The surface this nanobody covers is a stretch of neighbouring beta strands, with a few loop residues at its margins. It belongs to a DUF6268 family outer membrane beta-barrel protein from Xanthocytophaga agilis, and the sequence shown may be one domain of it. Every structure and binding outcome here is a computed prediction, with no measurement behind it.

Target: MRFATGFRFRRILSERTSIGFGAGYARQFFGNVIMPFLEVNWKINDQWTLSGLFPIKPKLEYQLNKRVSLGAQILVDNSSSRLSRKYNESQIVQFKQWNAQLYTEYTIYKNIYFSIVAGYVFRRKIQLYDQNMRVPWTIFTFPIGGEKTAIRTLTGNGYILQAGLSIKLKND

Starting nanobody: QVQLVESGGGLVRTGGSLRLSCAASGSDFMFSAFKWYRQAPGLQREWIATIIFFDLTEYASSVEGRFTGSRENEETVYLYLNNLEPEDTAVYYCEVFVSLEDRSYWGQGTQVTVSS

Folding the sequences together gives this model.
Amino acid sequence: MRFATGFRFRRILSERTSIGFGAGYARQFFGNVIMPFLEVNWKINDQWTLSGLFPIKPKLEYQLNKRVSLGAQILVDNSSSRLSRKYNESQIVQFKQWNAQLYTEYTIYKNIYFSIVAGYVFRRKIQLYDQNMRVPWTIFTFPIGGEKTAIRTLTGNGYILQAGLSIKLKND
Amino acid sequence: QVQLVESGGGLVRTGGSLRLSCAASGSDFMFSAFKWYRQAPGLQREWIATIIFFDLTEYASSVEGRFTGSRENEETVYLYLNNLEPEDTAVYYCEVFVSLEDRSYWGQGTQVTVSS
């Protein structure tokens, strides 16, 4: 069973600026995670916007014209999956990585967008754990308390190139 | 009214890649969990990924290492499908659980077809 909860307080300073703070809690395969964050939405001028959840997902956007925007962002990723080698044995793979991305979005028609994303992944660690280990607490990317001993650790960097169509929905 | 729309499916050759999108509206989704499922013809629906607010993700063993979920913002999640195989052919669905309503919402699905 997986769940998430948290809180967020946001203060709107102007039509162009809001700031907030909060923390999220989630239970994942590898353990409990607390994610503190600062929320920023700052339209610096008609073209530049700085936004996102710092430090996890900061984003800088440039509106080139009415149809095209460009952006750069950093994504901190902490993912896990359960290996199914045998149904009576359970092992967990944890991926920790940083992803630096450049992207462009093109508005095709009203709320339909085409996007291209190029990214460089700083693959810090891919770690294999036995599920029988103690469940640690993690704040942001830092484990706290009892640590799990990884059976195997792999590291590596990589790149991503992706393209796609998106629809943005509006609803009051 | 909560509404979910999946998009980005299509026909692709073995080894190809696609990005699926799930766009949600009608609630505050900041702390909601978004899930991806797929259903091939004649088979039961299979959970494949869960994406939680800050790019915290979990994956089913069947897609480990090939699929990546991410969250663009409170209302948009992606599923990157890489190294696709014919066995990945299915309709892909997005689900969100809205805790204030204690209920889940589903999109209509997007078809992914992988040719040999």
């Amino acid at each position: 069973m997986r769940f998430a909860t948290g809180f967020r307080f946001r203060r709107i300073l102007s039509e162009r600026t809001s700031i907030g703070f909060g923390a999220g809690y989630a239970r994942q395969f590898f353990g409990n995670v607390i994610m503190p964050f600062l929320e920023v939405n700052w339209k610096i001028n008609d073209q530049w916007t700085l936004s996102g959840l710092f430090p996890i997902k900061p984003k800088l956007e440039y509106q080139l014209n009415k149809r095209v925007s460009l952006g750069a962002q950093i994504l901190v990723d902490n993912s896990s999956s359960r290996l199914s080698r045998k149904y009576n044995e359970s092992q967990i793979v944890q991926f920790k990585q940083w992803n630096a991305q450049l992207y462009t979005e093109y508005t095709i028609y009203k709320n339909i967008y085409f996007s291209i994303v190029a990214g460089y992944v700083f693959r810090r660690k891919i770690q294999l754990y036995d599920q029988n280990m103690r469940v640690p607490w993690t704040i942001f990317t830092f484990p706290i308390g009892g640590e799990k001993t990884a059976i195997r650790t792999l590291t590596g960097n990589g790149y991503i190139l992706q393209a796609g169509l998106s629809i943005k929905l509006k609803n009051d | 009214q909560v509404q979910l729309v999946e998009s980005g499916g299509g026909l692709v050759r073995t080894g190809g890649s696609l990005r699926l999108s799930c766009a949600a509206s009608g609630s505050d989704f900041m702390f909601s969990a978004f899930k991806w499922y797929r259903q091939a013809p004649g088979l039961q629906r299979e959970w494949i990924a869960t994406i939680i607010f800050f790019d915290l993700t979990e994956y089913a063993s069947s897609v480990e290492g090939r699929f990546t979920g991410s969250r663009e913002n409170e209302e948009t999640v992606y599923l990157y499908l890489n190294n696709l195989e014919p066995e990945d052919t299915a309709v892909y669905y997005c689900e969100v659980f809205v805790s204030l309503e204690d209920r889940s919402y589903w999109g209509q699905g997007t078809q992914v077809t992988v040719s040999s």

Residues are numbered sequentially along each chain, without an antibody numbering scheme. Each mutant is made from the best design so far and compared with it, and only improvements are carried forward.

## Position 26

Would a mutant with G to P at position 26 outcompete the starting design?

Prediction: Plausibly not; they look evenly matched. In CDR1, glycine grazes target N171, and proline rests against it more fully. Binder S61 meanwhile loses target L83, so the small changes may cancel.

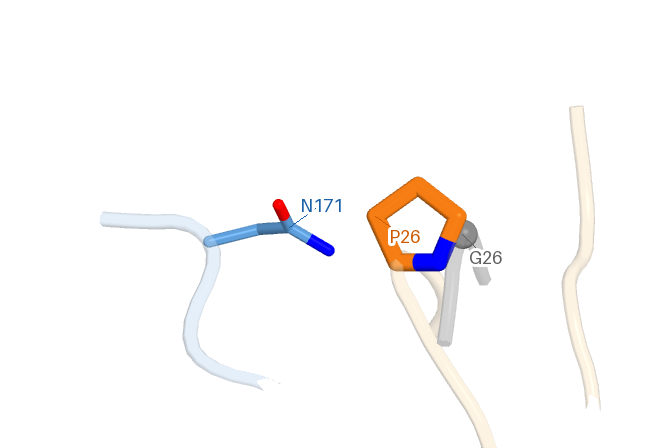
G to P at position 26 beside target N171, with the old side chain gray, the new one orange and the target blue. Here and below, any dashes link polar atoms that lie close in one sampled model; the text goes by what most predictions agree on, which may be fewer bonds.

## Position 31

Is F to N at position 31 a favourable change?

Prediction: No, it is unfavourable. This CDR1 ring lies across target T5, G6, F7 and R8, and the mutant has no reliable bound pose. Glycine leaves a strand's backbone exposed, and small, polar asparagine probably cannot cover that flat patch as a ring does.

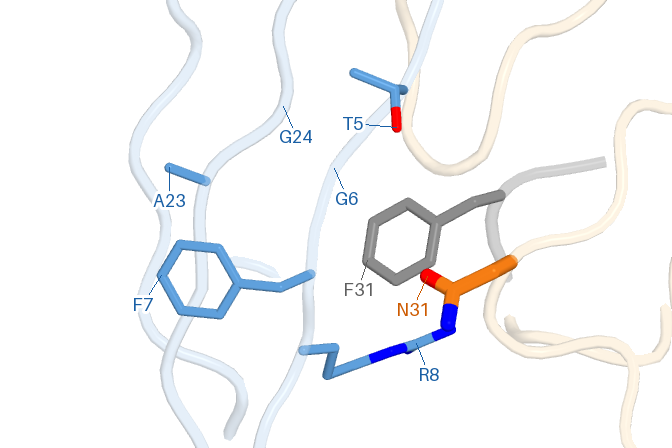
F to N at position 31, with target T5, G6, F7 and R8.

## Position 54

Say we introduce F to M at position 54. Gain, loss, or no real change in binding?

Prediction: No real change. This CDR2 phenylalanine contacts target L53 and I56. Methionine keeps both and adds target M35 and F37, while binder S25 loses target L169. A flexible hydrophobic chain seems to serve as well as a ring.

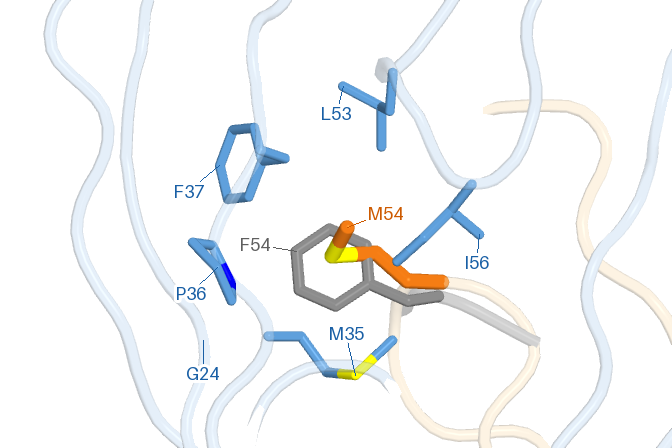
F to M at position 54, with target M35, F37, L53 and I56.

## Position 53

What does F to K at position 53 do to binding?

Prediction: Modelled binding weakens. The ring covers target A4, G24, Y25 and A26, whereas the lysine mutant cannot be placed with confidence. This largely nonpolar patch probably offers little compensation for burying a charge.

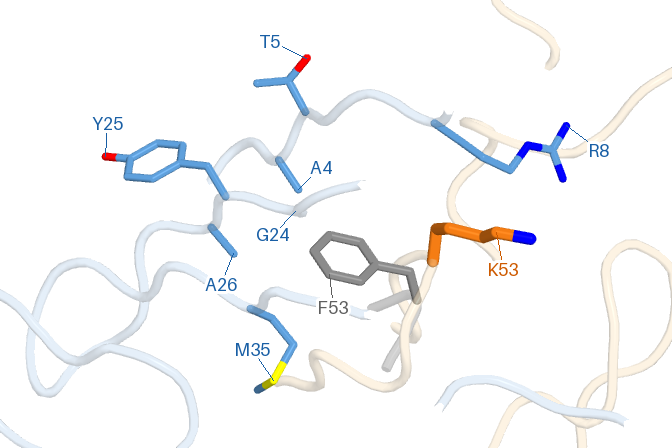
F to K at position 53, with target A4, G24, Y25 and A26.

## Position 57

How does affinity respond to T to G at position 57?

Prediction: Computed affinity falls. Threonine's backbone hydrogen-bonds to target Q28 and S80, and the mutant's pose is uncertain. Glycine could make the same bonds, but its flexibility may make this part of CDR2 harder to hold in place.

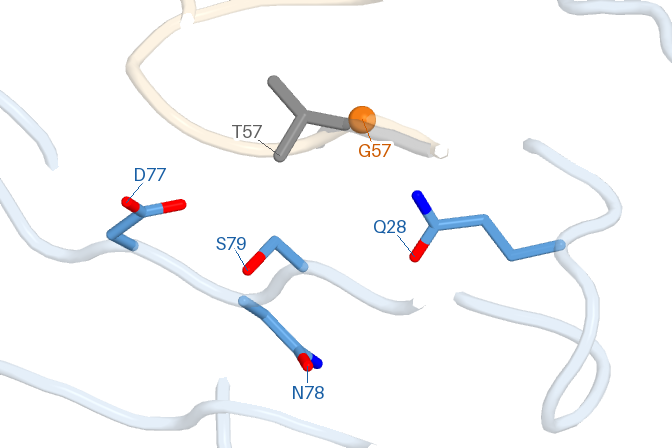
T to G at position 57, laid onto the earlier design's pose, with target Q28, D77, N78 and S79.

## Position 26 again

Would G to S at position 26 give the nanobody a competitive edge?

Prediction: Plausibly not; the two designs look level. Serine gives up glycine's faint touch on target N171, and binder S25 loses target L169. These contacts appear to contribute little.

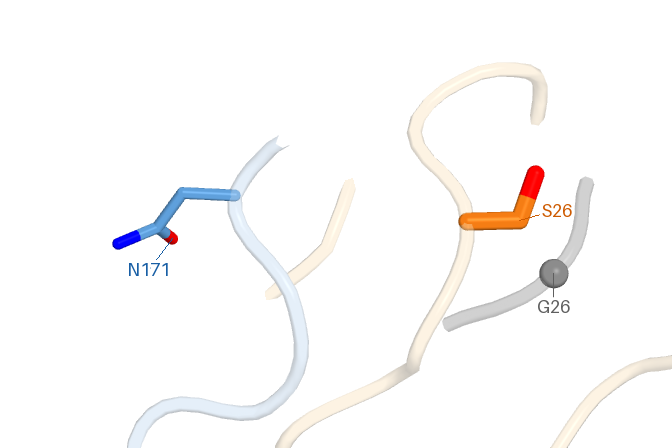
G to S at position 26, with target N171.

## Positions 30 and 57

Are M to E at position 30 and T to S at position 57 favourable together?

Prediction: No, the pair is unfavourable. Binder M30 lies against target R8, F37 and L53, and binder T57 bonds through its backbone to target Q28 and S80. No dependable pose emerges for the mutant. Glutamate may suit the hydrophobic neighbours poorly despite the arginine, and serine lacks threonine's strand-favouring branch. Either or both could be responsible.

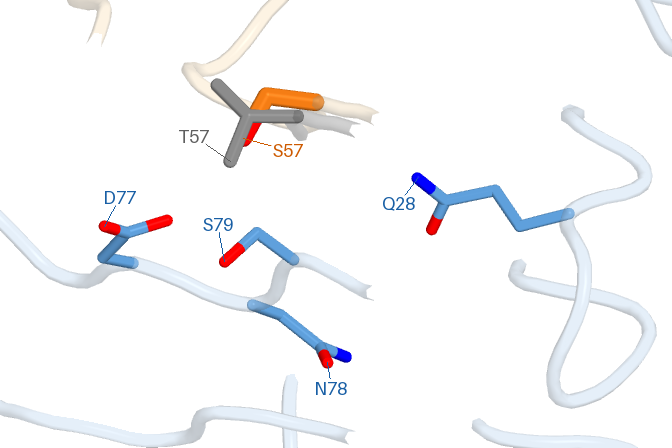
T to S at position 57, with target Q28, D77, N78 and S79.

## Position 99

Suppose we make S to N at position 99. Gain, loss, or no real change?

Prediction: Gain, and the mutation is carried forward. This CDR3 serine has no stable target contact, while asparagine hydrogen-bonds to the backbone of target A4, probably thanks to its longer reach. Binder F31 also gains target G24. The mutant wins even though framework V5 loses target L169 and framework R19 loses its bonds to target S115 and S166.

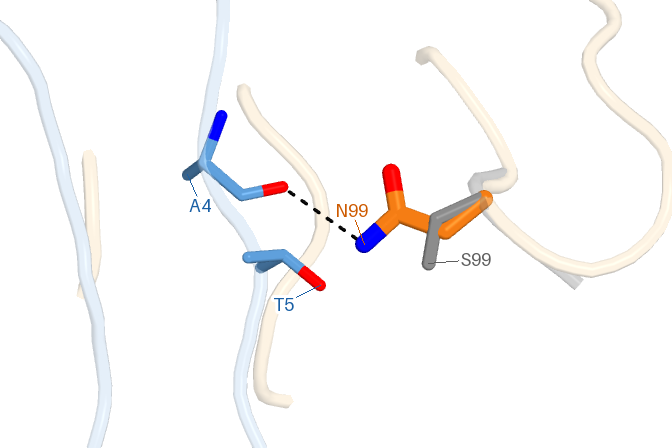
S to N at position 99, with the old binder laid onto the new pose beside target A4 and T5.

## Position 31 again

With binder N99 in place, what follows from F to N at position 31?

Prediction: Binding is expected to weaken. The ring now spans target T5 through R8, plus G24 and F37, and replacing it again leaves no trustworthy pose. The new hydrogen bond apparently cannot make up for that packing.

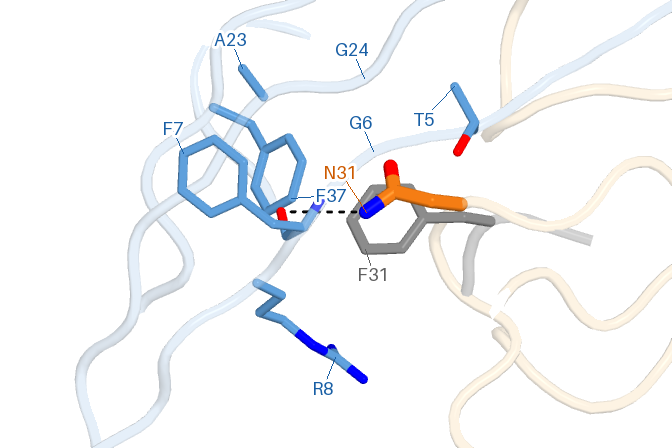
F to N at position 31, with target T5, G6, F7, R8, G24 and F37.

## Positions 52 and 55

What happens to affinity with I to F at position 52 and D to G at position 55?

Prediction: Computed affinity rises, and both mutations stay. Phenylalanine keeps isoleucine's contacts with target A4 and A26 and extends to Q28. Glycine gives up aspartate's contact with target I56 but preserves the backbone bond to N78. Between them, binder F54 gains target M35 and F37. The ring may fill more space while glycine lets the loop settle, but their effects cannot be separated.

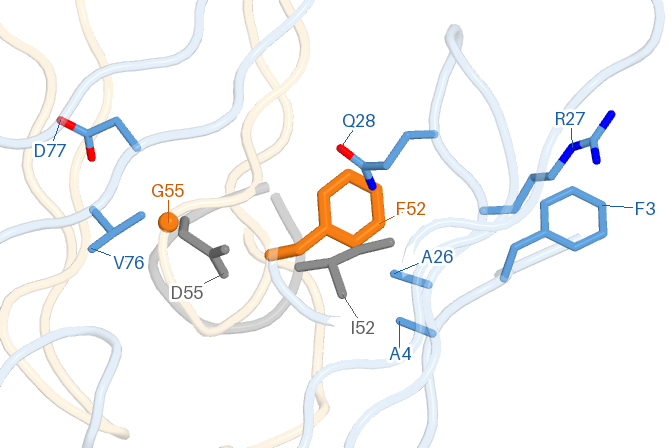
I to F at position 52 and D to G at position 55, with target A4, A26, Q28 and D77.

## Positions 54 and 55

Would F to S at position 54 with G to H at position 55 outcompete the best design so far?

Prediction: No, it would plausibly lose. Phenylalanine contacts target M35, F37, L53 and I56, whereas serine only brushes I56. Histidine keeps the backbone bond to target N78, meets K57, L75 and D77, and hydrogen-bonds to D77. Nearby contacts shift too, but the likeliest reading is that these additions cannot repay uncovering the hydrophobic patch.

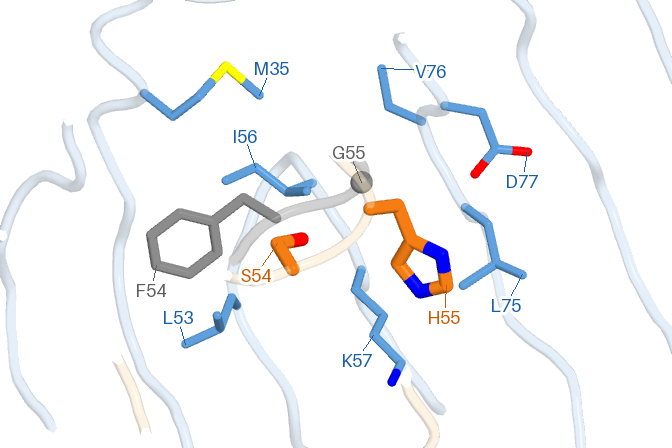
F to S at position 54 and G to H at position 55, with target M35, L53, I56, K57, L75 and D77.

## Position 56

Is L to I at position 56 favourable for binding?

Prediction: No, it is unfavourable. Both side chains touch target Q28 and V33, but isoleucine trades N78 for M35. Despite new contacts elsewhere, binder F52 loses target Q28, and binder F54 loses target M35 and F37. Branching nearer the backbone may disturb these neighbouring rings.

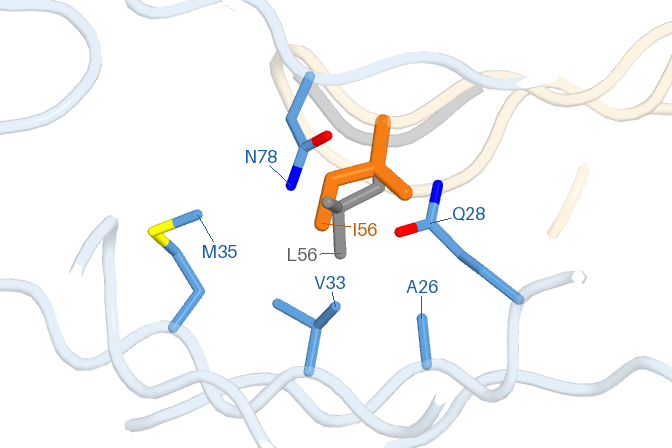
L to I at position 56, with target Q28, V33, M35 and N78.

## Positions 54 and 104

Say we combine F to L at position 54 with S to Y at position 104. Gain, loss, or neither?

Prediction: No real change. Leucine retains target M35, F37, L53 and I56, consistent with a need for hydrophobic bulk without a specific ring. Tyrosine just skims target M1, where serine has no lasting contact.

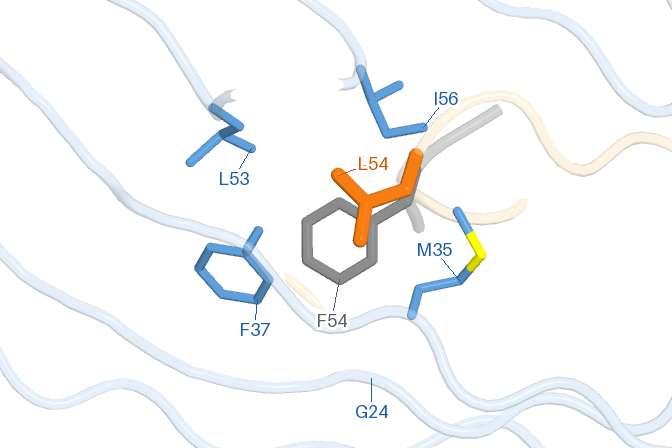
F to L at position 54, with target M35, F37, L53 and I56.

## Position 95

What consequence does E to T at position 95 have?

Prediction: Essentially none; modelled binding is unchanged. Neither residue engages the target consistently, which may be why removing the charge matters so little.

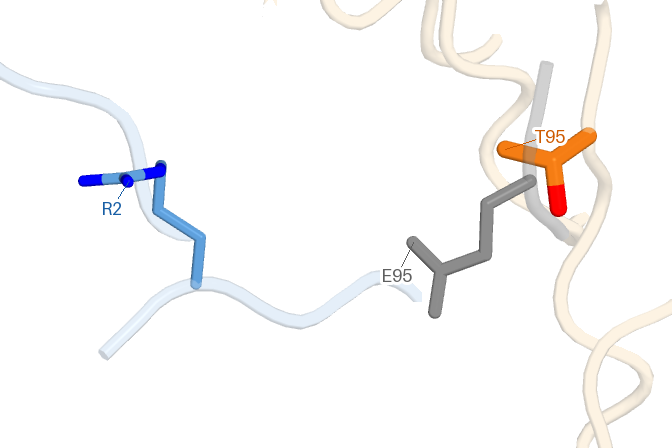
E to T at position 95, with target R2.

## Positions 31 and 99

How does affinity change with F to G at position 31 and N to V at position 99?

Prediction: Computed affinity falls sharply. Glycine makes a backbone bond to target T5 but loses all the ring's packing. Valine cannot form asparagine's bond to target A4 and only grazes A4 and T5. Binder M30 also loses target L53. Weakening two holds on one strand probably explains the size of the drop.

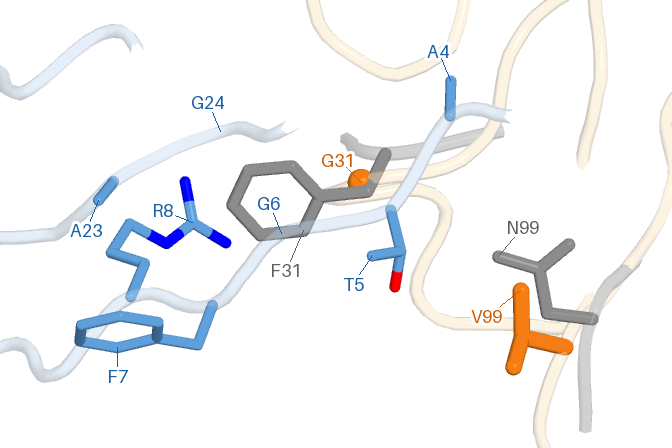
F to G at position 31 and N to V at position 99, with target A4 through R8 and G24.

## Positions 32, 33 and 97

Would a mutant with S to A at position 32, A to I at position 33 and F to T at position 97 outcompete the best design so far?

Prediction: Yes, plausibly it would, and all three are kept. None of the old residues holds a target contact, and of the new ones only isoleucine does, against target A4. Binder F53 shifts from target A26 to A4 and T5, binder L56 gains target M35, and binder N99 loses its bond to target A4. Closer packing around that alanine may help, though no single mutation can take the credit.

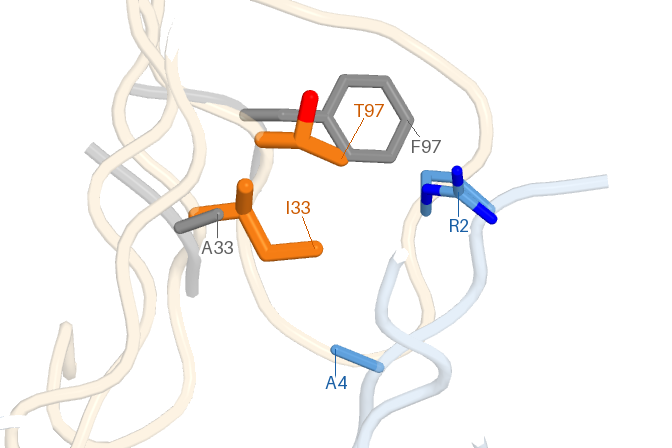
A to I at position 33 and F to T at position 97, with target R2 and A4.

## Position 57 again

Is T to L at position 57 a favourable change?

Prediction: No, it is unfavourable. Leucine keeps threonine's backbone bonds, now to target N78 and S80, and adds contact with S79. Binder F31 gains target A23, while binder F53 loses target M35. These contacts do not clearly explain the result. A preference for threonine's beta branch would fit the glycine, serine and leucine mutants alike.

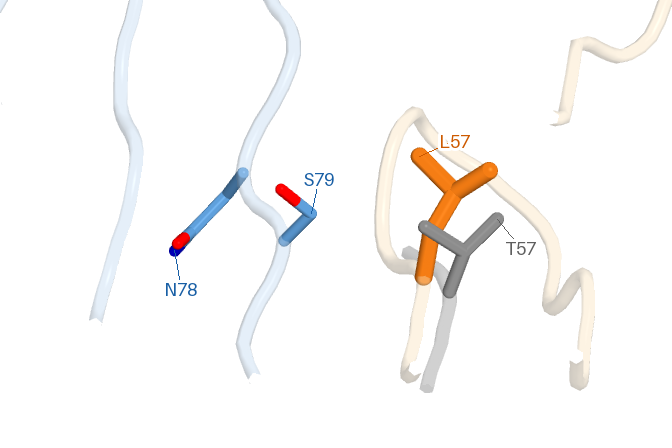
T to L at position 57, with target N78 and S79.

## What the target wants

The best design overall carries S to A at position 32, A to I at 33, I to F at 52, D to G at 55, F to T at 97 and S to N at 99. It is predicted to bind far better than the start, with moderate confidence in the modelled interface.

Final nanobody: QVQLVESGGGLVRTGGSLRLSCAASGSDFMFAIFKWYRQAPGLQREWIATIFFFGLTEYASSVEGRFTGSRENEETVYLYLNNLEPEDTAVYYCEVTVNLEDRSYWGQGTQVTVSS

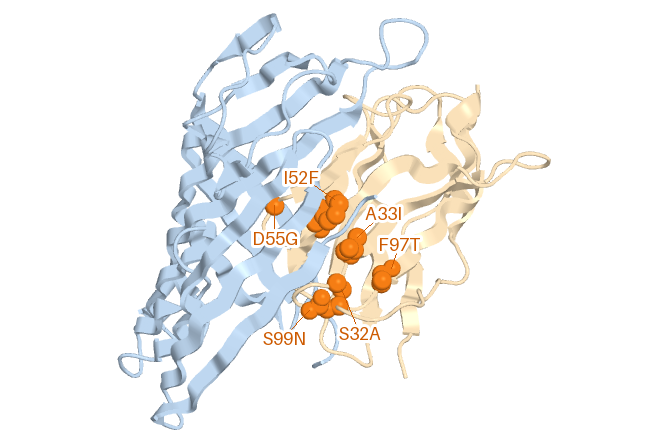
The whole final complex, with the target pale blue, the binder pale orange and side chains that differ from the start as orange spheres.

The predictions favour hydrophobic cover over the target's strands. Binder F31 and F53 supply rings near target G6 and G24, while binder position 54 accepts phenylalanine, methionine or leucine against target M35, F37, L53 and I56. Binder I33, F52 and G55 belong to favoured combinations, although their individual worth is untested.

Around that packing, the predictions favour leucine at binder position 56, threonine at 57 for backbone pairing with target N78 and S80, and asparagine at 99, which ends up bonding to target T5 and G6. Binder D28 and E58 keep salt bridges to target R8 and R2, respectively, and binder M30 keeps its hydrophobic contacts.

They disfavour small or polar replacements at binder position 31 and probably 54, lysine at 53, and even modest changes of shape at 56 and 57. Added contacts at the margins seem worth little if the central packing is disturbed.